Design review: a nanobody against the tryptophan helix of a DUF2383 protein

A tryptophan on a target helix is the landmark of this site, a broad aromatic face with leucines, an alanine and several charged residues around it. It belongs to a DUF2383 domain-containing protein from Hymenobacter roseosalivarius, and the binder is a nanobody. Every structure here is a computer prediction, and every ranking rests on scores of those modelled interfaces, not on measurement. Whether any of these designs really binds is unknown.

Target sequence: MHCQPFPRAAVCYTGLTRPPLSDSFPLLLNAMATENNDGTASLQELLLFVNDRIEGYKKAVEESKDHEMQGYYKQLVSQSQQFANELNAYLRKQGEDPETGTTLKGKLYRGWTDAKALLTATDEKAILSSNVYGEEWALKAYQDALDDHHLPASIRPAVERQFHISEKTYKKLKKLEHST
Starting nanobody sequence: QVQLVESGGGSVQAGGSLRLSCAASGTDADTTIFGWFRQAPGKEREGVAALLPAFGSTYYADSVKGRFTVSLDNAKNTVYLQMNSLKPEDTALYYCAAKDVLRGRRSGRGGFDYWGQGTQVTVSA

The predicted pose of the binder on its target:
């Protein structure tokens, strides 16, 4: 099965385009126009994927018929919410509104999972596989944030800790998927 | 306004092939999931195939896997269902369906929001 990148969402916009500087220099005594939003923009983008995690595990709770797995998925909803709360607390300290949206990619994937369920019965392995896939994208989003030089130093330890916890979650989900 | 119009149905002998078309208007392939469904007389409607153009993903019911292929022609905004090695049990009214994940009429529900009127496929022994 081949997964194509989104044509317009998170696709290929990687240009290191500097905004044009002003044609005049009346403000040279100020620091050059700082990219005040670059670090918070990186965090806001990560939050879209963290919010996708929340929605994905909520869906898993609704779909699962296995009591122990429902408990685990509820734990992962709580974990993901705590991750979002931590990052949004930082945004609020910076004077930003919290990020509560999800990615287009996440919306497509959840809709696709629903569409597949109309063609065949959903079972516990299918629920696990959907969440393994979602974790792969979340891990990439964390890595992208950590690779962004504009990510503020003060939130970087939290982002790194969340990344490592997510890696452990991914490995656990993969093991459960294999044994199911 | 989303409209789906199926065509290409007809009668064919077992082992034959047909290609169904679904002319889609008002859809955005980047945000839309397409499906083919069928309903035989006296039976429940069942899913046949699904296509997510944004991911290039397809999915097939077990009963048609390996025989049917779903695709999209972006230039014509037309979804196709190529049906090969047809069997009498493939006889049904075939429907094209679409769901736009950004327009969501029923948040959190798995149903398709837009449906065509169907095209008849009849496969004789």
């Amino acid at each position: 099965m081949h997964c194509q990148p989104f044509p317009r969402a998170a696709v290929c916009y990687t240009g290191l385009t500097r905004p044009p500087l002003s044609d005049s220099f009346p403000l040279l005594l100020n620091a050059m126009a700082t990219e005040n939003n670059d670090g918070t923009a990186s965090l806001q983008e990560l939050l879209l994927f963290v919010n996708d995690r929340i929605e994905g595990y909520k869906k898993a709770v609704e779909e699962s018929k296995d009591h122990e797995m429902q408990g685990y998925y509820k734990q992962l909803v709580s974990q993901s919410q705590q991750f979002a709360n931590e990052l949004n607390a930082y945004l609020r300290k910076q004077g930003e509104d919290p990020e509560t949206g999800t990615t287009l990619k996440g919306k497509l994937y959840r809709g696709w999972t629903d569409a597949k369920a109309l063609l065949t019965a959903t079972d516990e392995k299918a629920i696990l596989s959907s969440n393994v896939y979602g974790e792969e994208w979340a891990l990439k989003a964390y890595q992208d944030a950590l690779d962004d030089h504009h990510l503020p130093a003060s939130i970087r330890p939290a982002v790194e800790r969340q990344f490592h916890i997510s890696e452990k979650t991914y490995k656990k989900l993969k093991k459960l998927e294999h044994s199911t | 306004q989303v409209q789906l119009v199926e065509s290409g149905g007809g009668s064919v002998q077992a082992g034959g092939s047909l290609r169904l078309s679904c002319a889609a208007s008002g859809t955005d392939a980047d945000t839309t999931i397409f499906g083919w469904f069928r309903q035989a007389p006296g039976k429940e409607r069942e899913g046949v195939a699904a296509l997510l153009p944004a991911f290039g993903s397809t999915y097939y019911a077990d009963s048609v896997k390996g025989r049917f292929t779903v695709s999209l022609d972006n230039a014509k905004n037309t979804v196709y269902l190529q049906m090969n090695s047809l069997k009498p049990e493939d006889t049904a009214l075939y429907y094209c369906a679409a769901k736009d994940v950004l327009r969501g009429r029923r948040s959190g529900r798995g149903g398709f929001d837009y449906w065509g009127q169907g095209t008849q496929v009849t496969v004789s022994a």

Residues are numbered straight along each chain, not by an antibody scheme. In the starting model, the binder's Ala50, Leu52, Ser57 and Tyr59 in CDR2 and Ile33 in CDR1 all contact the target's Trp112. Phe55, also in CDR2, reaches target Lys105 and Leu108. In CDR3, Val101 and Leu102 cover the stretch from Leu104 to Leu108, while Phe112 sits against Ala115 and Leu118. This design is the first template; each candidate is compared with the template of the moment.

1. The first candidate carries A50V, in CDR2. Ala50 rests against target Trp112 and Leu119. The swap comes out ahead in the prediction and becomes the template. Val50 keeps both contacts and adds Ala115, probably because its larger nonpolar side chain fills more of the space there.

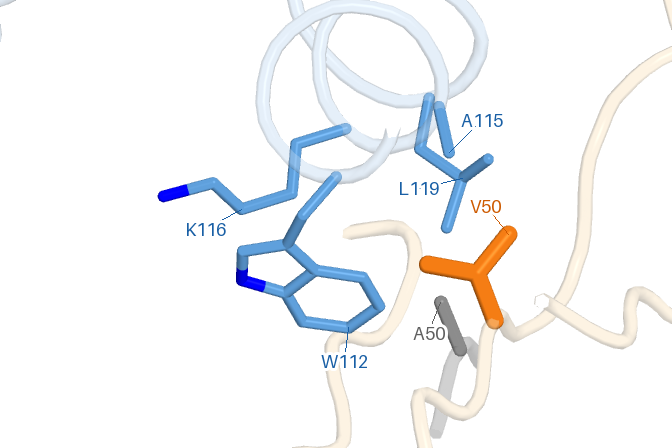
Close-up of A50V near target Trp112, Ala115, Lys116 and Leu119, with the old side chain in gray, the new one in orange and the target's residues in blue. Here and below, any dashes link polar atoms that lie close in one sampled model; some don't hold up in repeat predictions, and the text doesn't count them.

2. The next candidate combines F55D/T58V in CDR2 with V101T in CDR3. Phe55 lies on target Leu108 and Tyr109, Thr58 only grazes Trp112, and Val101 covers Lys107 and Leu108. Predicted affinity falls sharply, and the template stays. The model offers no trustworthy placement for the variant, so its contacts cannot be read. A charged Asp55 facing a leucine and a tyrosine is a plausible contributor, though the three swaps are not separated.

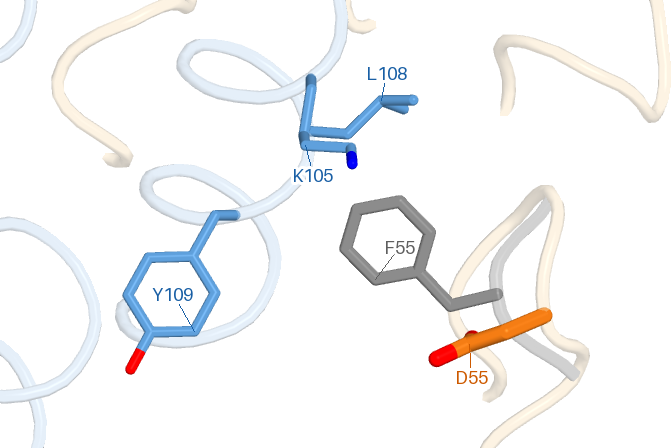
Close-up of F55D, laid onto the earlier pose, near target Lys105, Leu108 and Tyr109.

3. This candidate joins Y59W in CDR2 to L102A/G110L in CDR3. Tyr59 contacts target Trp112, Lys116, Leu119 and Thr120, with a hydrogen bond to Thr120; Leu102 covers Leu104 and Lys107; Gly110 skims Asp114. It ranks far lower and is set aside. Trp59 keeps the four neighbours but not the hydrogen bond, Ala102 loses steady contact, and Leu110 just reaches Leu118. The pose also moves, and Val50 loses Ala115 and Leu119. The shortened residue 102 may matter, but the trio hides each share.

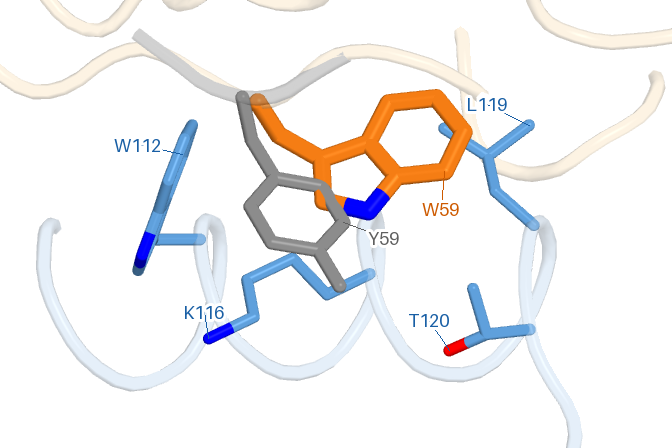
Close-up of Y59W, with the old binder laid onto the new pose, near target Trp112, Lys116, Leu119 and Thr120.

4. Here a single swap, I33P, changes CDR1. Ile33 sits on target Gly111 and Trp112. Predicted binding is much weaker, and the template is kept. No dependable pose emerges, so there are no new contacts to interpret. Proline's rigid ring may not suit this part of the loop, a cautious inference.

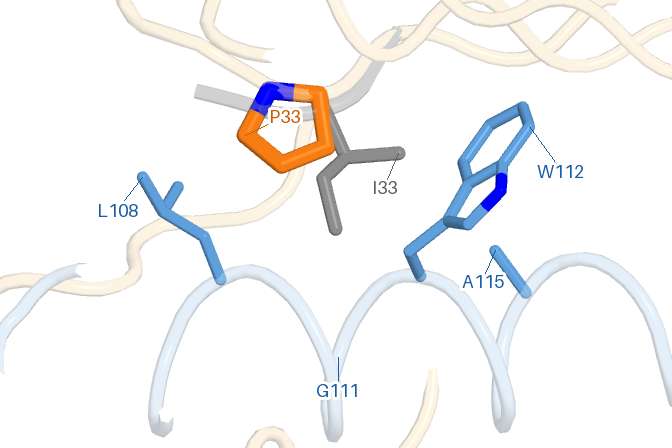
Close-up of I33P, laid onto the earlier pose, near target Leu108, Gly111, Trp112 and Ala115.

5. F55Y is tested alone, in CDR2, where Phe55 touches target Leu108 and Tyr109. The candidate comes out behind in the prediction, so Phe55 remains. Tyr55 holds Leu108 but loses Tyr109. The rings are alike, so the added polar hydroxyl is the likely burden.

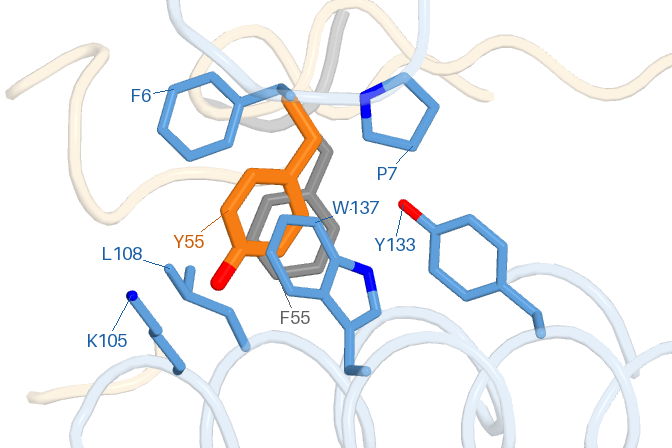
Close-up of F55Y, with the old binder laid onto the new pose, near target Phe6, Pro7, Lys105, Leu108, Tyr133 and Trp137.

6. D30E in CDR1, F55P in CDR2 and G110S in CDR3 arrive together. Asp30 grazes target Leu108, Phe55 covers Leu108 and Tyr109, and Gly110 skims Asp114. Predicted affinity falls, and the template is unchanged. Glu30 gains a hydrogen bond to His2, and Ser110 settles against Asp114, yet Pro55 has no steady partner. Losing the aromatic ring at 55 may outweigh those gains, though the trial cannot prove it.

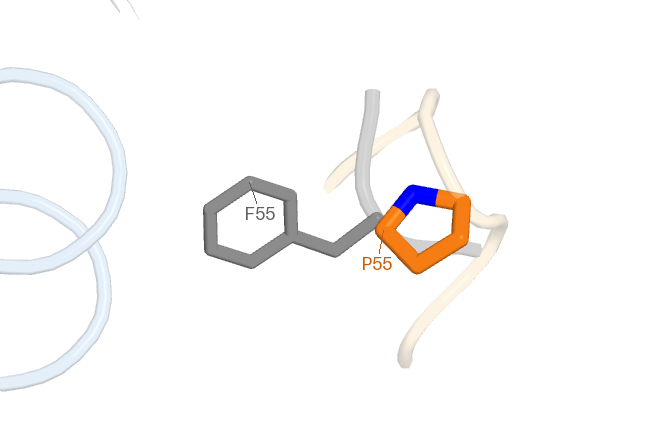
Close-up of F55P, with the old binder laid onto the new pose and no target residue close enough to be drawn.

7. V101L is a lone swap in CDR3, where Val101 contacts target Lys107 and Leu108. Predicted binding is essentially level with the template, which is retained. Leu101 keeps Leu108 and trades Lys107 for Gly111, while the binder's Ile33 trades Gly111 for Ala115. Both side chains are nonpolar and similar in size, which probably explains the tie.

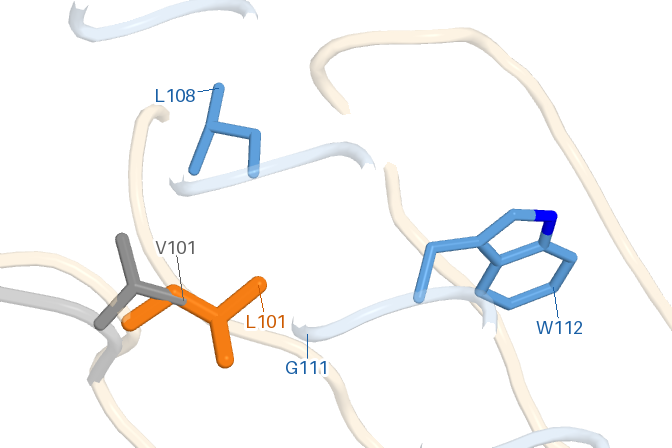
Close-up of V101L, with the old binder laid onto the new pose, near target Leu108, Gly111 and Trp112.

8. Three CDR3 swaps, V101Y/R109L/F112W, make up this candidate. Val101 covers target Lys107 and Leu108, Arg109 brushes Glu63, and Phe112 rests on Ala115 and Leu118. It ranks far lower, leaving the template in place. The variant has no reliable modelled pose. Two of the swaps add bulk and one removes a positive charge; any of these could be at fault.

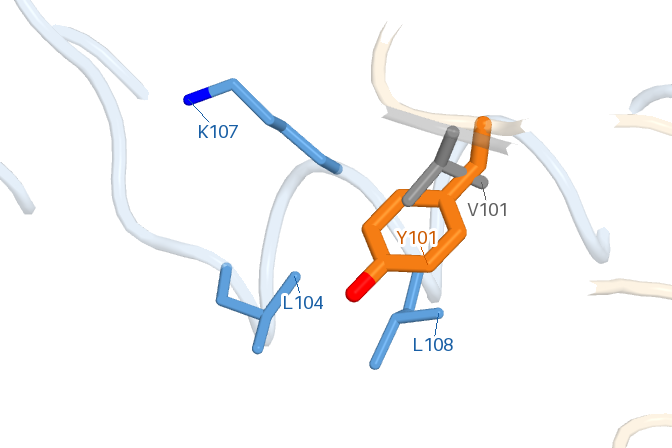
Close-up of V101Y, laid onto the earlier pose, near target Leu104, Lys107 and Leu108.

9. D30N/I33F in CDR1 is paired with L52H in CDR2. Asp30 grazes target Leu108, Ile33 sits on Gly111 and Trp112, and Leu52 covers Leu108 and Trp112. The candidate comes out behind in the prediction and is not carried forward. Phe33 adds Leu108, His52 keeps only Trp112, and Phe55 loses both Leu108 and Tyr109. The larger residue 33 may crowd its neighbours, but the swaps are not isolated.

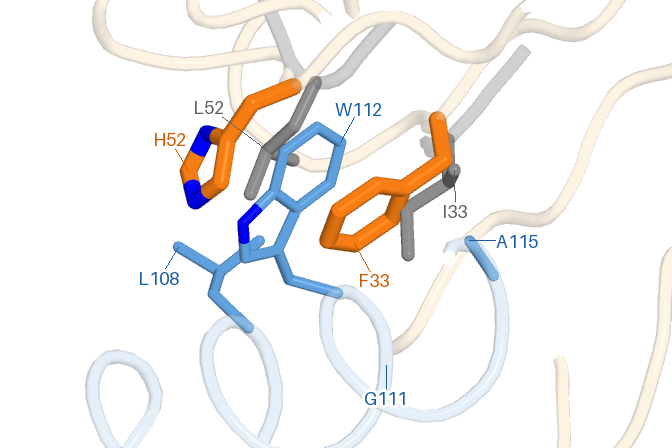
Close-up of I33F and L52H near target Leu108, Gly111, Trp112 and Ala115.

10. T31V/I33V in CDR1 and S107T in CDR3 are tried together. Thr31 grazes target Leu104 and Leu108, Ile33 covers Gly111 and Trp112, and Ser107 has no steady partner. Predicted affinity rises, and all three swaps enter the template. Val31 touches the same leucines just as lightly, Val33 keeps only Trp112, Thr107 brushes Glu62, and the binder's Ala54 now reaches Leu108. These small changes do not clearly explain the gain; a less polar residue 31 beside leucines may help.

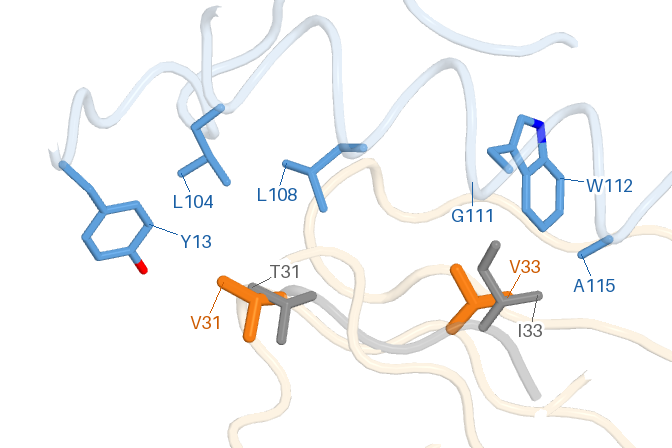
Close-up of I33V and T31V near target Tyr13, Leu104, Leu108, Gly111, Trp112 and Ala115.

11. V33L in CDR1 comes with L52W/T58W in CDR2. Val33 sits on target Trp112, Leu52 on Leu108 and Trp112, and Thr58 only grazes Trp112. Predicted binding is far weaker, and the template holds. The swapped residues keep their direct partners, but the pose shifts: Ala54 loses Leu108 and Phe55 loses Tyr109. Added bulk across the three positions probably forces the move.

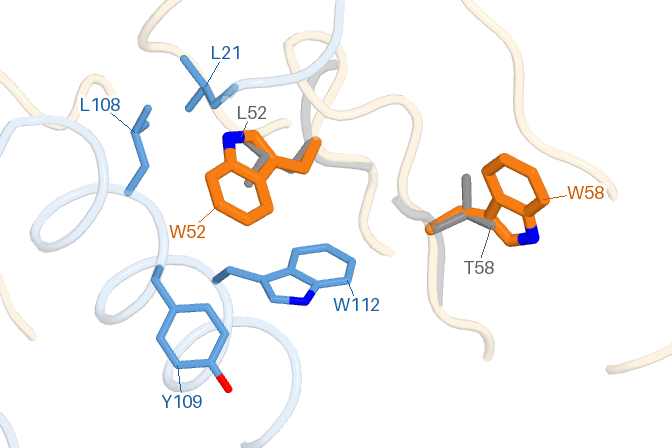
Close-up of L52W and T58W, with the old binder laid onto the new pose, near target Leu21, Leu108, Tyr109 and Trp112.

12. V31T/V33I returns two CDR1 positions to their starting residues, alongside L52P in CDR2. Val31 grazes target Leu104 and Leu108, Val33 sits on Trp112, and Leu52 spans Leu108 and Trp112. The candidate ranks far lower and is dropped. Thr31 settles on Leu104 and Ile33 regains Gly111, while Pro52 keeps only Trp112. The pose shifts, and Ser57 leaves Trp112. Pro52 is a reasonable suspect, not an isolated cause.

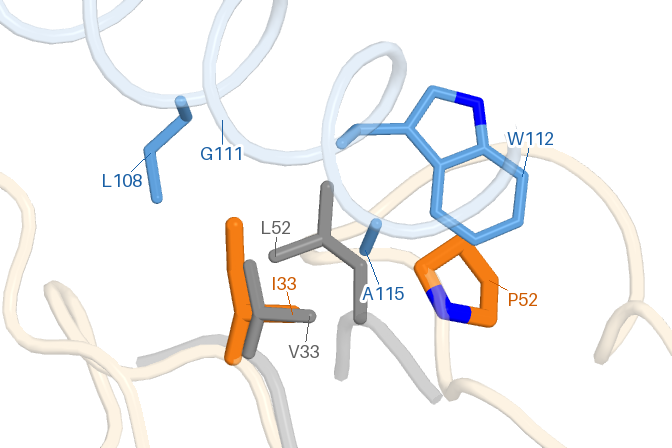
Close-up of V33I and L52P, with the old binder laid onto the new pose, near target Leu108, Gly111, Trp112 and Ala115.

13. F55V/S57I in CDR2 joins R109F in CDR3. Phe55 covers target Leu108 and Tyr109, Ser57 sits on Trp112, and Arg109 has no steady partner. Predicted affinity falls, and the template stays. In a shifted pose, Val55 meets Phe25 instead, Ile57 still contacts Trp112, and Phe109 merely grazes Leu118. Valine's smaller, non-aromatic side chain may be a poor stand-in at 55.

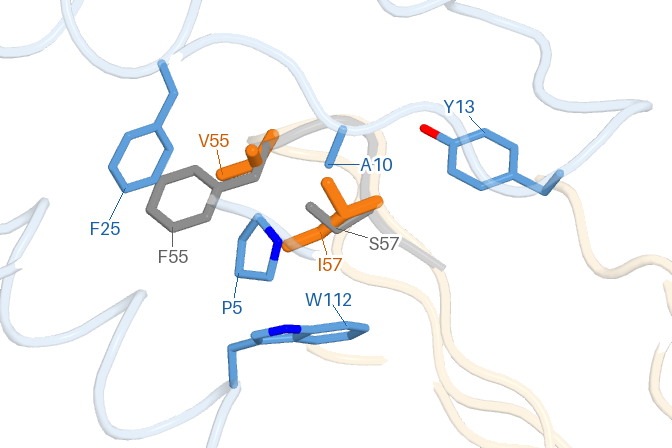
Close-up of F55V and S57I, with the old binder laid onto the new pose, near target Pro5, Ala10, Tyr13, Phe25 and Trp112.

14. L52A/S57F in CDR2 is combined with R106K in CDR3. Leu52 covers target Leu108 and Trp112, Ser57 sits on Trp112, and Arg106 has no steady partner. The candidate ranks higher and becomes the template. Ala52 keeps Trp112, Phe57 covers Trp112 and Tyr109, and Lys106 grazes Thr102 and Lys107. The pose shifts: Lys99 meets Gly111, Arg109 lies along Lys59, and Thr107's backbone hydrogen-bonds to Arg110, while Ala54 loses Leu108. An aromatic residue 57 beside two aromatic target residues is a likely help, but the trio shares the credit.

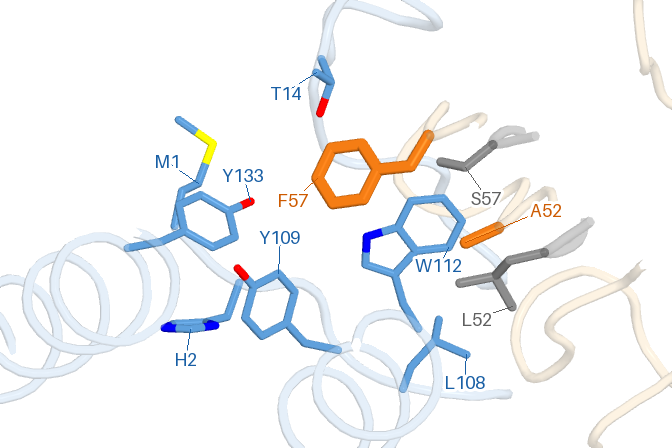
Close-up of S57F and L52A near target Met1, His2, Thr14, Leu108, Tyr109, Trp112 and Tyr133.

15. D30A in CDR1, L51M in CDR2 and K99A in CDR3 form the next candidate. Asp30 grazes target Leu108, Leu51 grazes Trp112, and Lys99 rests on Gly111. Predicted binding barely differs, and the template is kept. Ala30 also brushes Pro5, Met51 behaves like Leu51, Ala99 loses Gly111, and Arg109 loses Asp114. The lost contacts seem to cost little overall, although offsetting effects are possible.

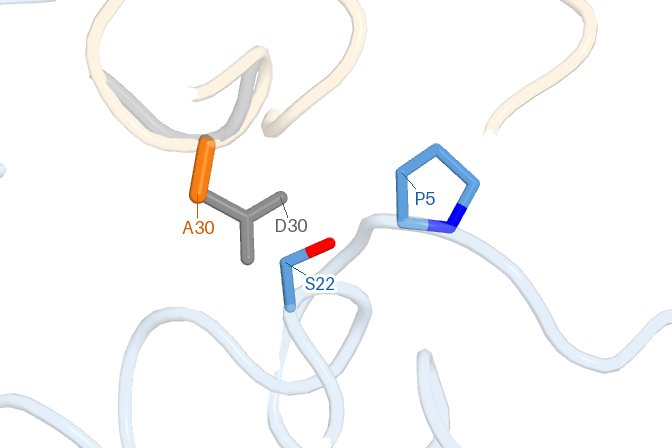
Close-up of D30A, with the old binder laid onto the new pose, near target Pro5 and Ser22.

16. V33L in CDR1 accompanies F55Y/G56Y in CDR2. Val33 sits on target Trp112, Phe55 now covers Lys105, Leu108, Tyr109 and Trp137, and Gly56 has no steady partner. The candidate comes out far behind in the prediction, so the template stands. Leu33 adds Leu108 and Gly111, and Tyr55's side chain hydrogen-bonds to the backbone of Lys105, but it keeps packing only with Leu108. Tyr56 grazes Arg8. The pose shifts, and the CDR3 contacts of Lys99, Thr107 and Arg109 with Gly111, Arg110 and Lys59 disappear. Extra bulk may drive this, without showing which swap is responsible.

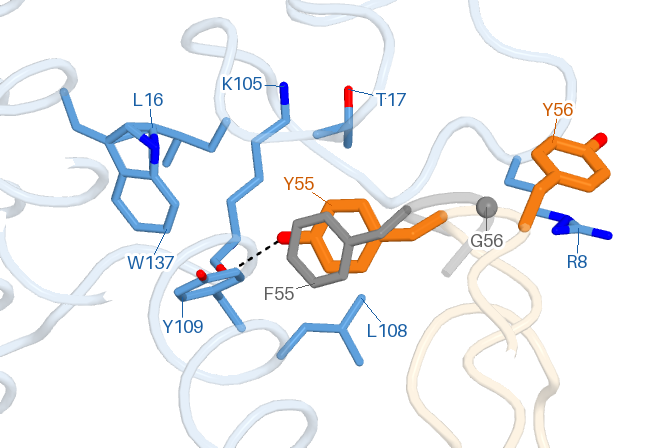
Close-up of F55Y and G56Y near target Arg8, Leu16, Thr17, Lys105, Leu108, Tyr109 and Trp137.

17. V50A/F55L in CDR2 is joined by T107S in CDR3. Val50 covers target Trp112, Ala115 and Leu119; Phe55 covers Lys105, Leu108, Tyr109 and Trp137; Thr107 packs against Glu55 and makes its backbone hydrogen bond to Arg110. Predicted affinity falls, and the template is retained. Ala50 keeps only Trp112, Leu55 loses Trp137, and Ser107 loses steady contact. Arg109 also leaves Lys59 and Asp114. Smaller side chains at 50 and 107 plausibly leave the interface less well filled.

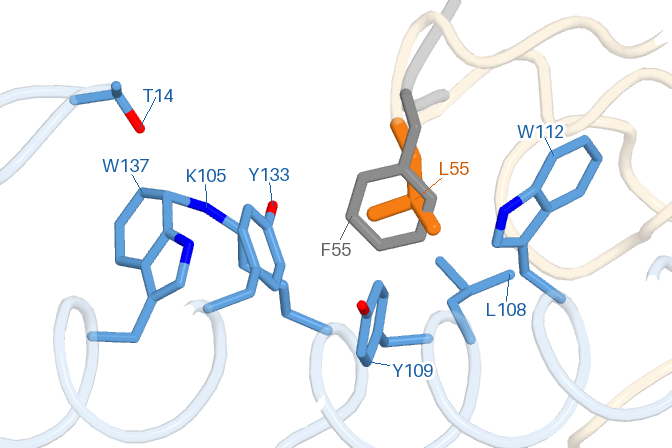
Close-up of F55L near target Thr14, Lys105, Leu108, Tyr109, Trp112, Tyr133 and Trp137.

The best design overall is the template set by L52A/S57F/R106K, which also carries A50V and T31V/I33V/S107T. It ranks far higher than the starting nanobody, and its modelled interface is confident.

Final nanobody sequence: QVQLVESGGGSVQAGGSLRLSCAASGTDADVTVFGWFRQAPGKEREGVAVLAPAFGFTYYADSVKGRFTVSLDNAKNTVYLQMNSLKPEDTALYYCAAKDVLRGRKTGRGGFDYWGQGTQVTVSA

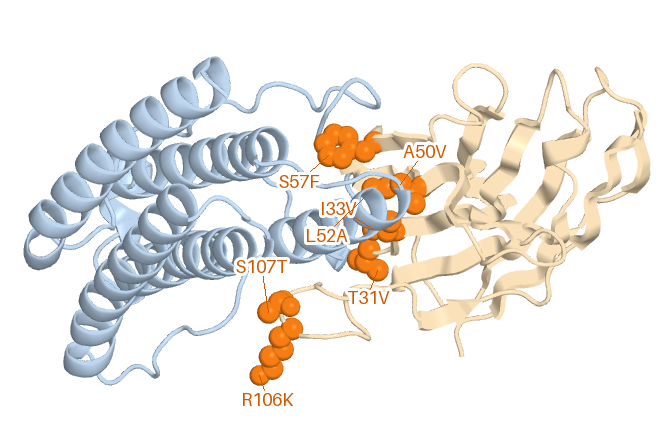
The whole final complex, with the target in pale blue, the binder in pale orange and the side chains that differ from the start as orange spheres.

What this target wants, as far as the predictions favor anything, is a nonpolar and aromatic surface around Trp112, with charged and polar contacts at its edge. Position 50 favors valine over alanine, the clearest gain because it was tested alone. Position 55 favors phenylalanine: tyrosine alone ranks lower, and aspartate, proline, valine and leucine all appear in candidates that fall behind. Position 33 suits a modest nonpolar residue; proline alone is strongly disfavored, while valine's advantage over isoleucine is not isolated. Alanine at 52 with phenylalanine at 57 works in the best design, but that pairing came with R106K.

In CDR3, position 101 accepts valine or leucine about equally. Leu102 and Phe112 cover nonpolar target residues, and their replacements appear only in losing combinations, as does tryptophan for Tyr59. Thr107 and Arg109 add the polar edge: Arg109 forms modelled salt bridges with target Glu62 and Asp114, though it also sits close to the like-charged Lys59. Lys99 looks less essential. The predictions advise against proline at 33 and against giving up the phenylalanine at 55, and they urge caution with added bulk at 33, 52 and 58, where the evidence comes from combined swaps.